# Mutating a minibinder against a bacterial SET domain protein

The target is a bacterial SET domain-containing protein, possibly just one domain of it. Its site combines a strand near the C-terminus with nearby aromatic and acidic residues.

Target sequence: MLLIRARVGISKIHGFGLIAQEFIPKGTVTWKLVPGFDCLFSEEELQSFPPSVQEQVHHYGHYDPDLNKYVLCSDDARFTNHANEPTELSYGDYSVAARDIHPGEEITCDYGDFAHQFNVLQETR

Starting binder, 93 residues: GPPPRTVRVNIYVRPKAPDDIDDPEARRRFEMYIRFTNVRPSRAREVLRALGIAQGPLPGGEGTLQVKIEVLKEDIEEAIARVREAAIAILNQ

Backbone model:
């Protein structure tokens, strides 16, 4: 759940992004996971959805290993783009402004490049 | 015969929450989760030992095992590569 004023706008990175609508001081809590507002799904629940909904959750959401749940932000936080020098830091269940963020700046996070999945093995025999 | 089992390793990495947001060293600290699917505890421990990780794996839900470690930002890519290499060498049997 976004705790600051922001909206979807044109991104300088790619496509749409999250654009600050107010001044956000460094250290402000910008986002917090709120069960009952944000969507939380088990793997079983996700697999019960239509394929197009599963694609949405994989595209806009993320897996939280502490909760053992897929998380889908219910608001415009799902449009936050990645940057290597981000405006915010995400710690799983909350995010903070890494620096002062001015109105009209794109809000960004450093999270997408570090989530890796690979199949290591098929046991054959 | 039975179908081959698929062994899966997932790696999740995120910033570690700092005591002081203004500490520049705090921004270098990350949490890495290593999750094993369809891997026995003894085999997961063998991989972790090869990586120098003394922590034992814990249940990660839905029949998975995982461990959480701290890594530095500059070491993340190397740590991912080492996990992949150790998992292939040990679990591919």
């Amino acid at each position: 759940m976004l705790l600051i004023r922001a909206r979807v706008g044109i991104s300088k990175i790619h496509g749409f992004g999250l654009i600050a609508q107010e001044f956000i001081p460094k250290g402000t809590v910008t986002w917090k996971l709120v069960p009952g507002f944000d969507c939380l799904f088990s793997e079983e629940e996700l697999q019960s959805f239509p394929p197009s909904v599963q694609e949405q959750v994989h595209h806009y959401g993320h897996y939280d290993p502490d909760l053992n749940k897929y998380v889908l932000c219910s608001d415009d936080a799902r449009f936050t783009n990645h940057a290597n020098e981000p405006t915010e830091l995400s710690y799983g269940d909350y995010s903070v402004a890494a620096r002062d963020i001015h109105p009209g700046e794109e809000i960004t996070c450093d999270y997408g490049d570090f989530a890796h999945q690979f199949n290591v093995l098929q046991e054959t025999r | 015969g039975p179908p081959p089992r698929t062994v899966r390793v997932n790696i999740y990495v995120r910033p570690k929450a700092p005591d002081d947001i203004d500490d520049p060293e705090a921004r270098r600290r990350f949490e890495m989760y290593i999750r094993f699917t369809n891997v026995r505890p003894s085999r997961a421990r063998e991989v972790l030992r090869a990586l120098g990780i003394a922590q034992g794996p814990l249940p990660g839900g839905e029949g998975t095992l995982q461990v959480k470690i701290e890594v530095l930002k500059e070491d993340i890519e190397e740590a991912i590569a080492r996990v992949r290499e150790a998992a292939i060498a040990i679990l591919n049997q």

Every structure, gain, loss and tie described here is computed rather than measured. Each mutant is compared with its parent, the best design so far. Residues belong to the binder unless marked as the target's.

## Glu62 to Leu, Lys73 to Leu

Q: Loop residue Glu62 grazes target Ser42, Glu43, Glu44 and Asn68, while helical Lys73 forms a salt bridge with target Asp110. How do two leucines fare?

A: The mutant underperforms in silico and is dropped. It cannot be placed reliably on the target, so the cause stays open.

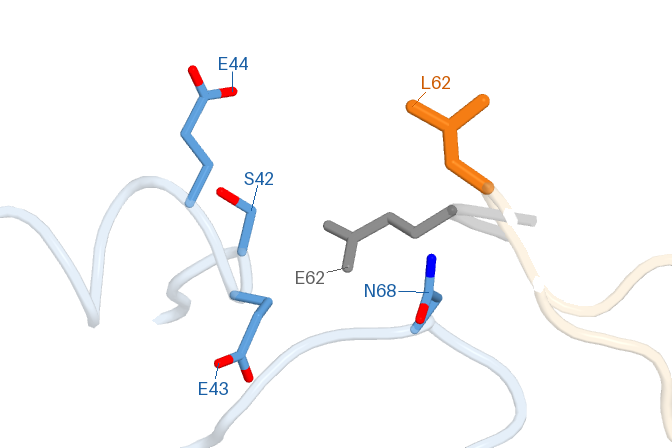
Glu62 (gray) to Leu (orange), overlaid on the parent's pose, with target Ser42, Glu43, Glu44 and Asn68 (blue). In every panel, a dashed line is a polar contact in that particular model; the discussion ignores those that don't recur across predictions.

## Arg5 to Asn, Arg35 to Trp

Q: Arg5, in the first strand, brushes target Leu121 through Glu123. Arg35, in the second, hydrogen-bonds to target Tyr63. What does replacing both do?

A: Predicted binding is weaker, and the parent stays. Without a trustworthy pose, contacts offer no explanation.

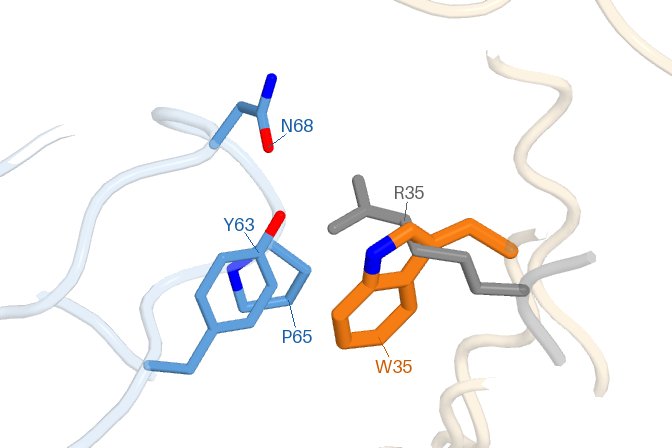
Arg35 to Trp, with target Tyr63, Pro65 and Asn68.

## Arg14 to Tyr, Arg35 to Ser

Q: First-strand Arg14 forms salt bridges with target Asp64 and Asp66, and Arg35 bonds to target Tyr63. What happens without these charges?

A: The calculation gives a tie, so the parent stays. Tyr14 meets target Pro65, Gly92 and Ala115, while Ser35 has no steady partner. The binder shifts, and new backbone bonds to target Glu123 and Arg125 may offset the losses.

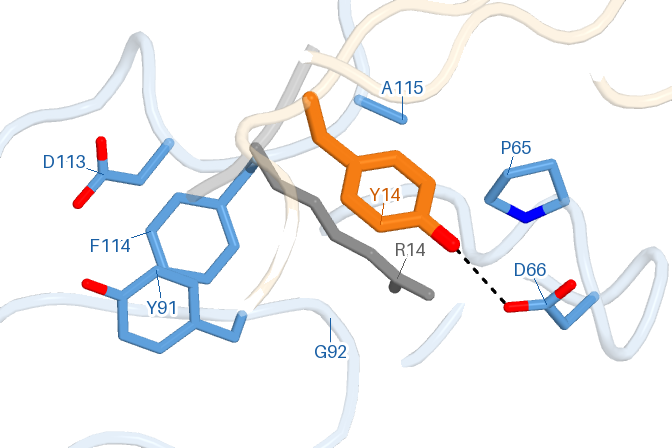
Arg14 to Tyr, with target Pro65, Asp66, Gly92 and Ala115.

## Pro18 to Leu, Gln93 to Lys

Q: Loop residue Pro18 rests on target Tyr91, and terminal Gln93 skims target Glu123 and Arg125. Do these mutations matter?

A: Predicted binding is about level, and neither is kept. Both new residues make little contact, but Ile21 gains packing against target Lys26 and Ala98, perhaps compensating.

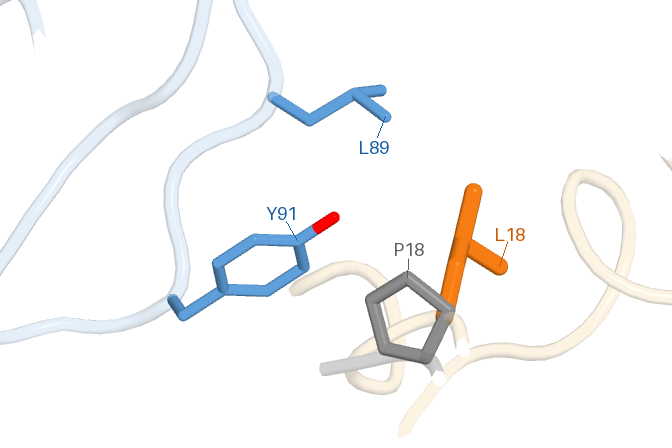
Pro18 to Leu, with target Leu89 and Tyr91.

## Val7 to Phe, Arg14 to Asn, Gly61 to Asn

Q: First-strand Val7 pairs with the backbone of target Val120, Arg14 bridges to target Asp64 and Asp66, and third-strand Gly61 grazes target Asn68. What follows?

A: The mutant ties in silico and is set aside. Phe7 makes only faint contact, Asn14 bonds to the backbone of target Ala115, and Asn61 meets target Asn68. Shifted strand pairing seems to replace what is lost.

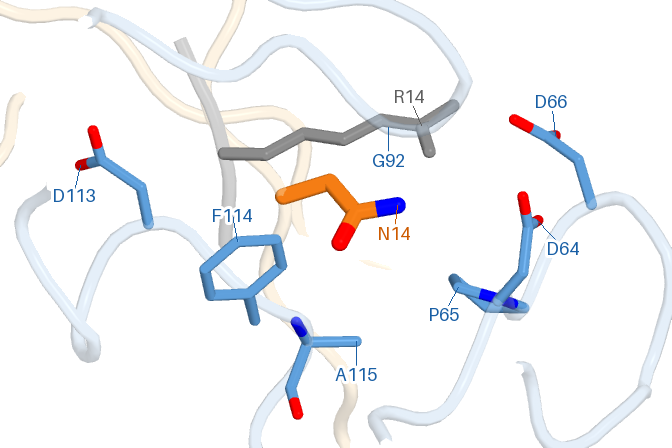
Arg14 to Asn, with target Asp64, Pro65, Asp66 and Ala115.

## Lys16 to Ile, Phe30 to Met, Lys73 to Gln

Q: Loop residue Lys16 brushes target Tyr91. Second-strand Phe30 skims target Asp110, the salt-bridge partner of Lys73. How does this trio compare?

A: It is disfavored by the calculation and discarded. No dependable pose explains why, and the Lys73 bridge is also absent from an earlier mutant that ties.

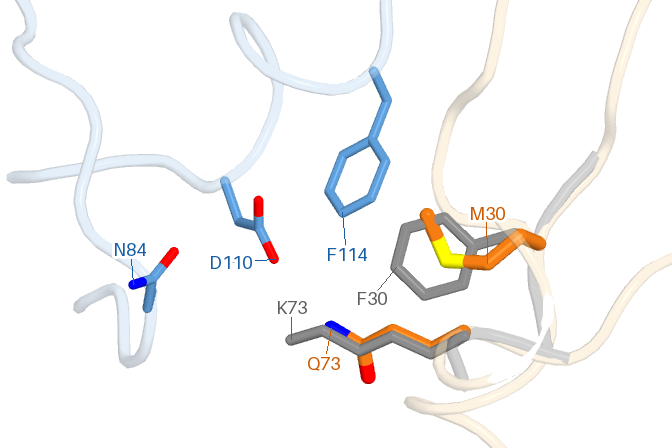
Lys73 to Gln and Phe30 to Met, overlaid on the parent's pose, with target Asn84, Asp110 and Phe114.

## Val13 to Ile, Leu91 to Trp

Q: First-strand Val13 lies against target Phe114, and helical Leu91 against target Leu121. What does added bulk do?

A: Predicted binding hardly moves, and the parent stays. Ile13 keeps its partner and adds a backbone bond to target Asp113. Trp91 meets target Val120 and Gln122 instead, apparently an even trade.

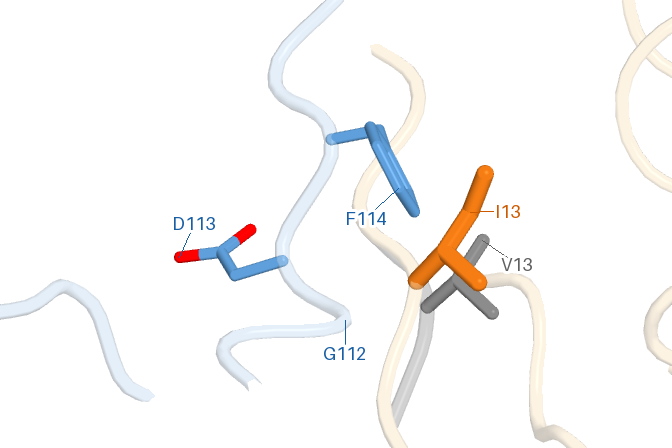
Val13 to Ile, with target Gly112, Asp113 and Phe114.

## Phe30 to Met, Leu91 to Phe

Q: Phe30 lightly touches target Asp110, and Leu91 sits against target Leu121. How do other hydrophobic residues fare?

A: The calculation is indifferent, and neither is retained. Met30 lacks a steady contact, while Phe91 reaches target Val120 and Gln122. Position 91 seems to tolerate rings without profiting.

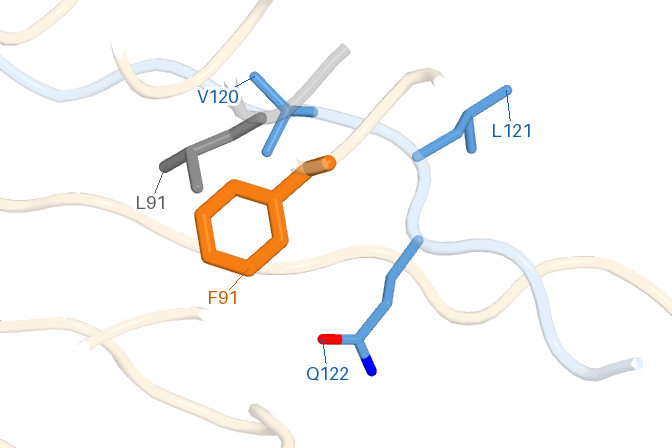
Leu91 to Phe, with target Val120, Leu121 and Gln122.

## Ala17 to Ser, Asn92 to Arg

Q: Loop residue Ala17 touches target Tyr91, and helical Asn92 touches target Leu121. What do a hydroxyl and a positive charge bring?

A: Predicted binding is far stronger, and this mutant becomes the parent. Ser17 hydrogen-bonds to target Tyr94, and Arg92 forms a salt bridge with target Glu123. The binder shifts: Arg5 and Val7 pair with the backbone of target Arg125 and Glu123, while Lys73 loses its bridge. The new polar bonds and strand pairing plausibly act together, though neither mutation is tested alone.

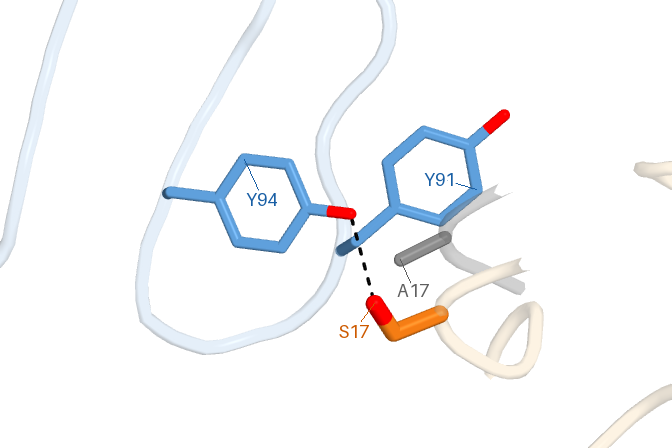
Ala17 to Ser, with target Tyr91 and Tyr94.

## Arg8 to Gly, Ile11 to Thr, Leu91 to Phe

Q: In the first strand, Arg8 touches target Gln122, and Ile11 covers target Phe118 and Val120. Leu91 meets target Leu121. What is the combined effect?

A: The mutant underperforms in silico and is dropped. Phe91 still meets target Leu121, but Gly8 makes little contact and Thr11 keeps only its backbone bond. Lost packing along the strand is a likely cause.

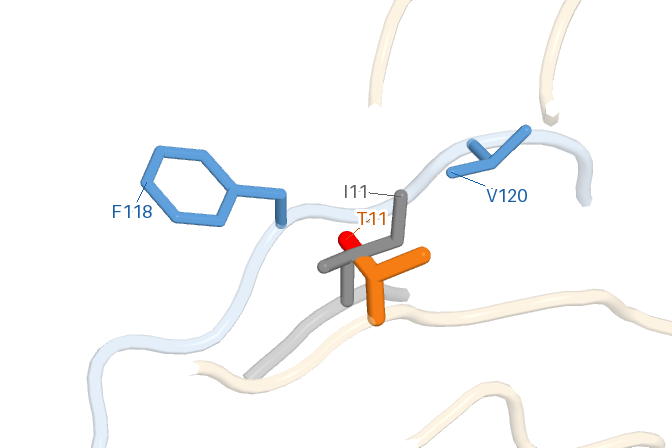
Ile11 to Thr, with target Phe118 and Val120.

## Ser17 to Asn, Ile21 to Leu

Q: Ser17 bonds to target Tyr94, and Ile21 now grazes target Gly27. How do these loop mutations compare?

A: They are strongly disfavored by the calculation, so the parent stays. Asparagine may fit poorly beside the target's tyrosines, but the pose is uncertain and Leu21 may contribute.

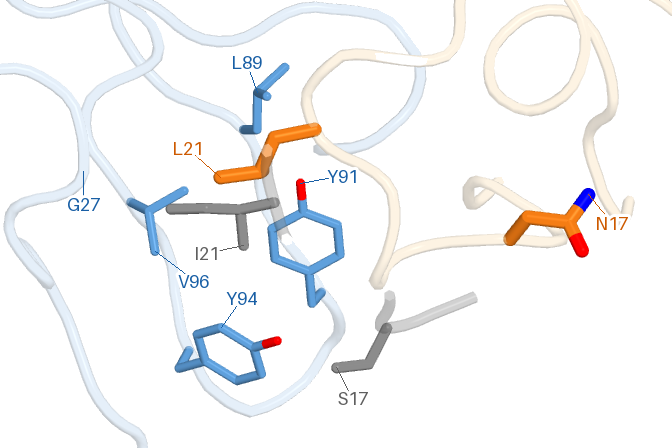
Ser17 to Asn and Ile21 to Leu, with target Gly27, Tyr91 and Tyr94.

## Ile11 to His, Arg14 to Asn

Q: Ile11 covers target Phe118 and Val120, while Arg14 bridges to target Asp64. What happens when both change?

A: Predicted binding is much weaker, and both are rejected. His11 pairs with the backbone of target His116 instead of Phe118, and Asn14 has no steady partner. The strand slips out of register, probably costing its bonds at the target's C-terminus.

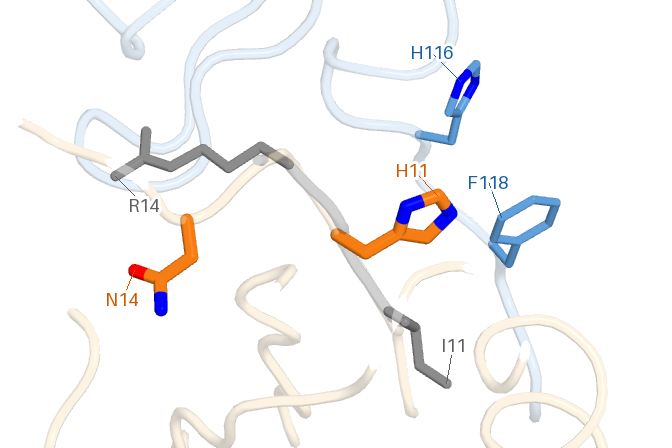
Ile11 to His and Arg14 to Asn, parent overlaid on the mutant's pose, with target His116 and Phe118.

## Arg35 to Ile, Gln66 to His

Q: Arg35 now hydrogen-bonds to target Tyr63 and Asn68. Fourth-strand Gln66 skims target Pro65 and Asp66. What do the replacements do?

A: This mutant underperforms by a wide margin in silico and is dropped. The binder shifts, Ile35 merely rests against target Tyr63, and His66 finds no lasting contact. Isoleucine's side chain cannot hydrogen-bond, which may matter here.

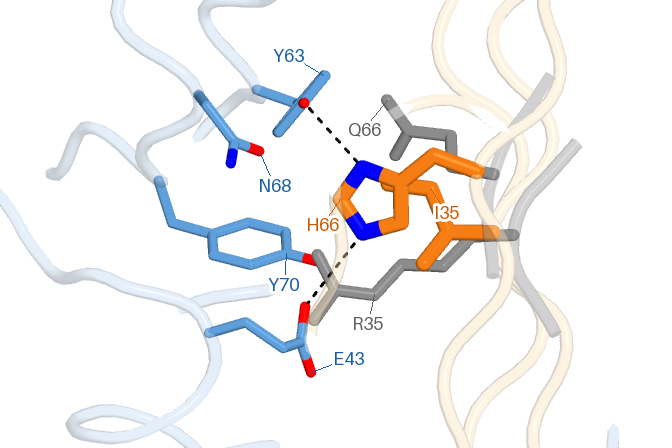
Arg35 to Ile and Gln66 to His, parent overlaid on the mutant's pose, with target Tyr63 and Asn68.

## Thr6 to Leu, Arg35 to Leu

Q: First-strand Thr6 hydrogen-bonds to target Thr124, and Arg35 to target Tyr63 and Asn68. How do leucines compare?

A: The calculation heavily disfavors them, and the parent stands. Leu6 meets target Asn119 and Leu35 meets target Tyr63, in a shifted pose lacking the Arg14 salt bridge. The lost hydrogen bonds may help align this parent.

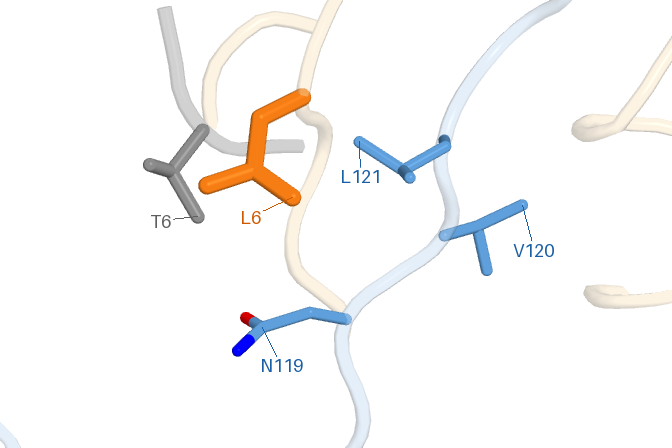
Thr6 to Leu, parent overlaid on the mutant's pose, with target Asn119, Val120 and Leu121.

## Arg35 to Lys, Gly60 to Ile

Q: Arg35 bonds to target Tyr63 and Asn68, whereas third-strand Gly60 has no steady partner. What comes of this pair?

A: The mutant outperforms its parent in silico and replaces it. Lys35 keeps both hydrogen bonds, and Ile60 adds packing and a backbone hydrogen bond to target Asn68. The gain may come from adding contact while preserving a donor.

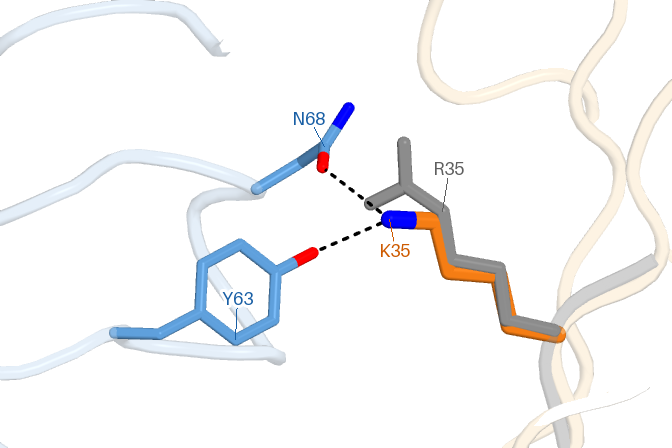
Arg35 to Lys, with target Tyr63 and Asn68.

## Ile11 to Gln, Ile88 to Val

Q: Ile11 lies against target Phe118 and Val120, and helical Ile88 brushes target Leu121. What is the result?

A: Predicted binding is far weaker, so neither is kept. Val88 remains peripheral, while Gln11 leaves target Val120 and pairs with target His116. Histidine shows the same slip, suggesting that a hydrophobic residue 11 helps hold the register.

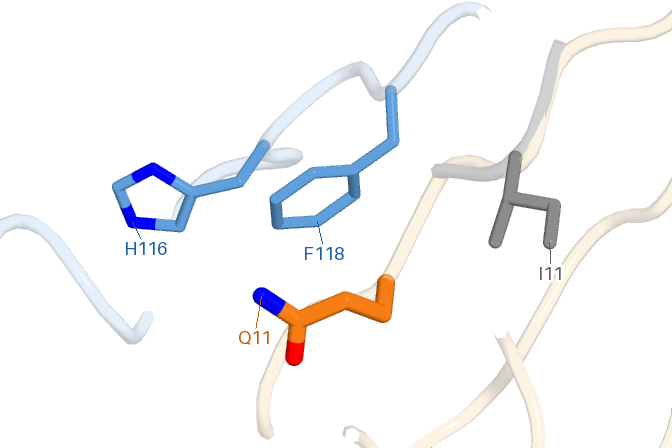
Ile11 to Gln, parent overlaid on the mutant's pose, with target His116 and Phe118.

## Leu58 to Arg, Gly61 to Ala, Thr64 to Gln

Q: Leu58 and Thr64, in the third and fourth strands, lack steady target contacts, and Gly61 grazes target Asn68. Do mutations here count?

A: The mutant is favored by the calculation and becomes the parent. Arg58 skims target Asp66, Ala61 target Asn68, and Gln64 target Glu43 and Asn68. Such light contacts explain little, though Glu62 no longer sits near target Glu44, possibly easing repulsion.

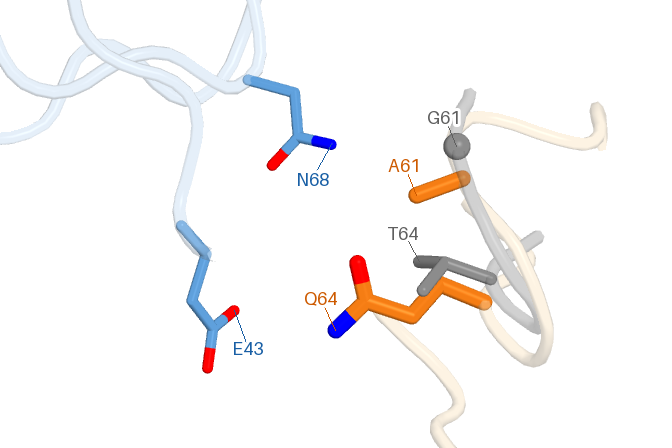
Thr64 to Gln and Gly61 to Ala, with target Glu43 and Asn68.

## Arg14 to Met, Ile88 to Val

Q: Arg14 bridges to target Asp64 and touches target Pro65 and Phe114, while Ile88 brushes target Leu121. How does this mutant fare?

A: Predicted binding is weaker, and the parent stays. Met14 meets target Pro65, Gly92 and Ala115, and Val88 remains peripheral. The lost salt bridge probably matters here; the earlier ties without Arg14 involve shifts that may compensate.

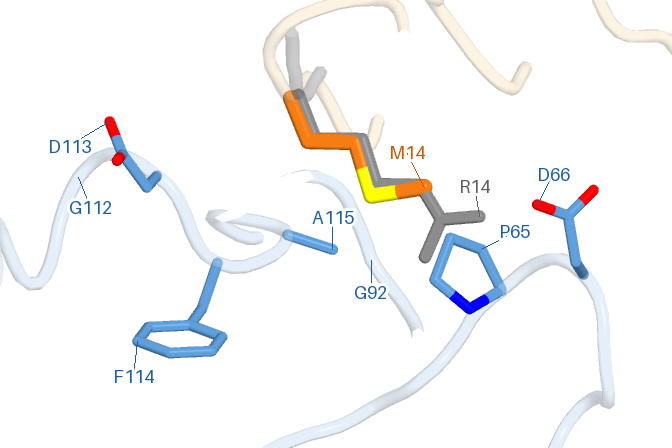
Arg14 to Met, with target Pro65, Gly92, Phe114 and Ala115.

## What this target wants

The best design carries Ala17 to Ser, Arg35 to Lys, Leu58 to Arg, Gly60 to Ile, Gly61 to Ala, Thr64 to Gln and Asn92 to Arg. It far outperforms the start in silico, with a confidently predicted interface.

Final sequence: GPPPRTVRVNIYVRPKSPDDIDDPEARRRFEMYIKFTNVRPSRAREVLRALGIAQGPRPIAEGQLQVKIEVLKEDIEEAIARVREAAIAILRQ

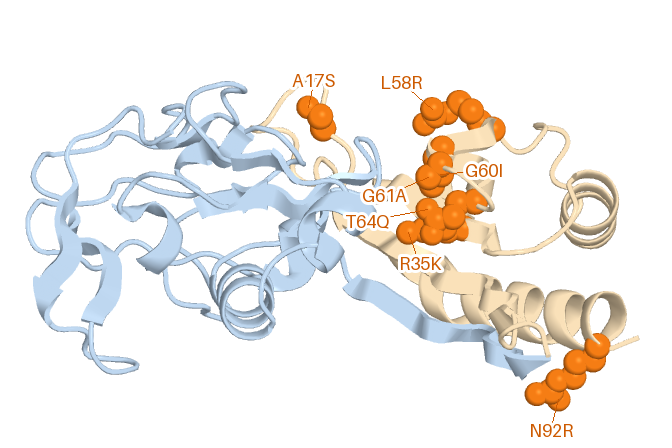
The final complex, with the target pale blue, the binder pale orange and side chains that differ from the start as orange spheres.

The predictions favor a binder strand whose Arg5, Val7, Val9, Ile11 and Val13 pair with the target backbone from Arg125 back to His116. Hydrophobic side chains at 9, 11, 80 and 91 cover target Phe118, Val120 and Leu121.

Around that strand, they favor positive charges at 14 and 92 for target Asp64 and Glu123, and small hydroxyl residues at 6 and 17 for target Thr124 and Tyr94. A long hydrogen-bond donor at 35 suits target Tyr63, with Ile60 against target Asn68.

In this pose, they disfavor polar residues at 11, hydrophobic ones at 6 or 35, an uncharged residue at 14 and asparagine at 17, while rings at 91 bring no evident gain. Because every mutant combines mutations, each preference remains an inference.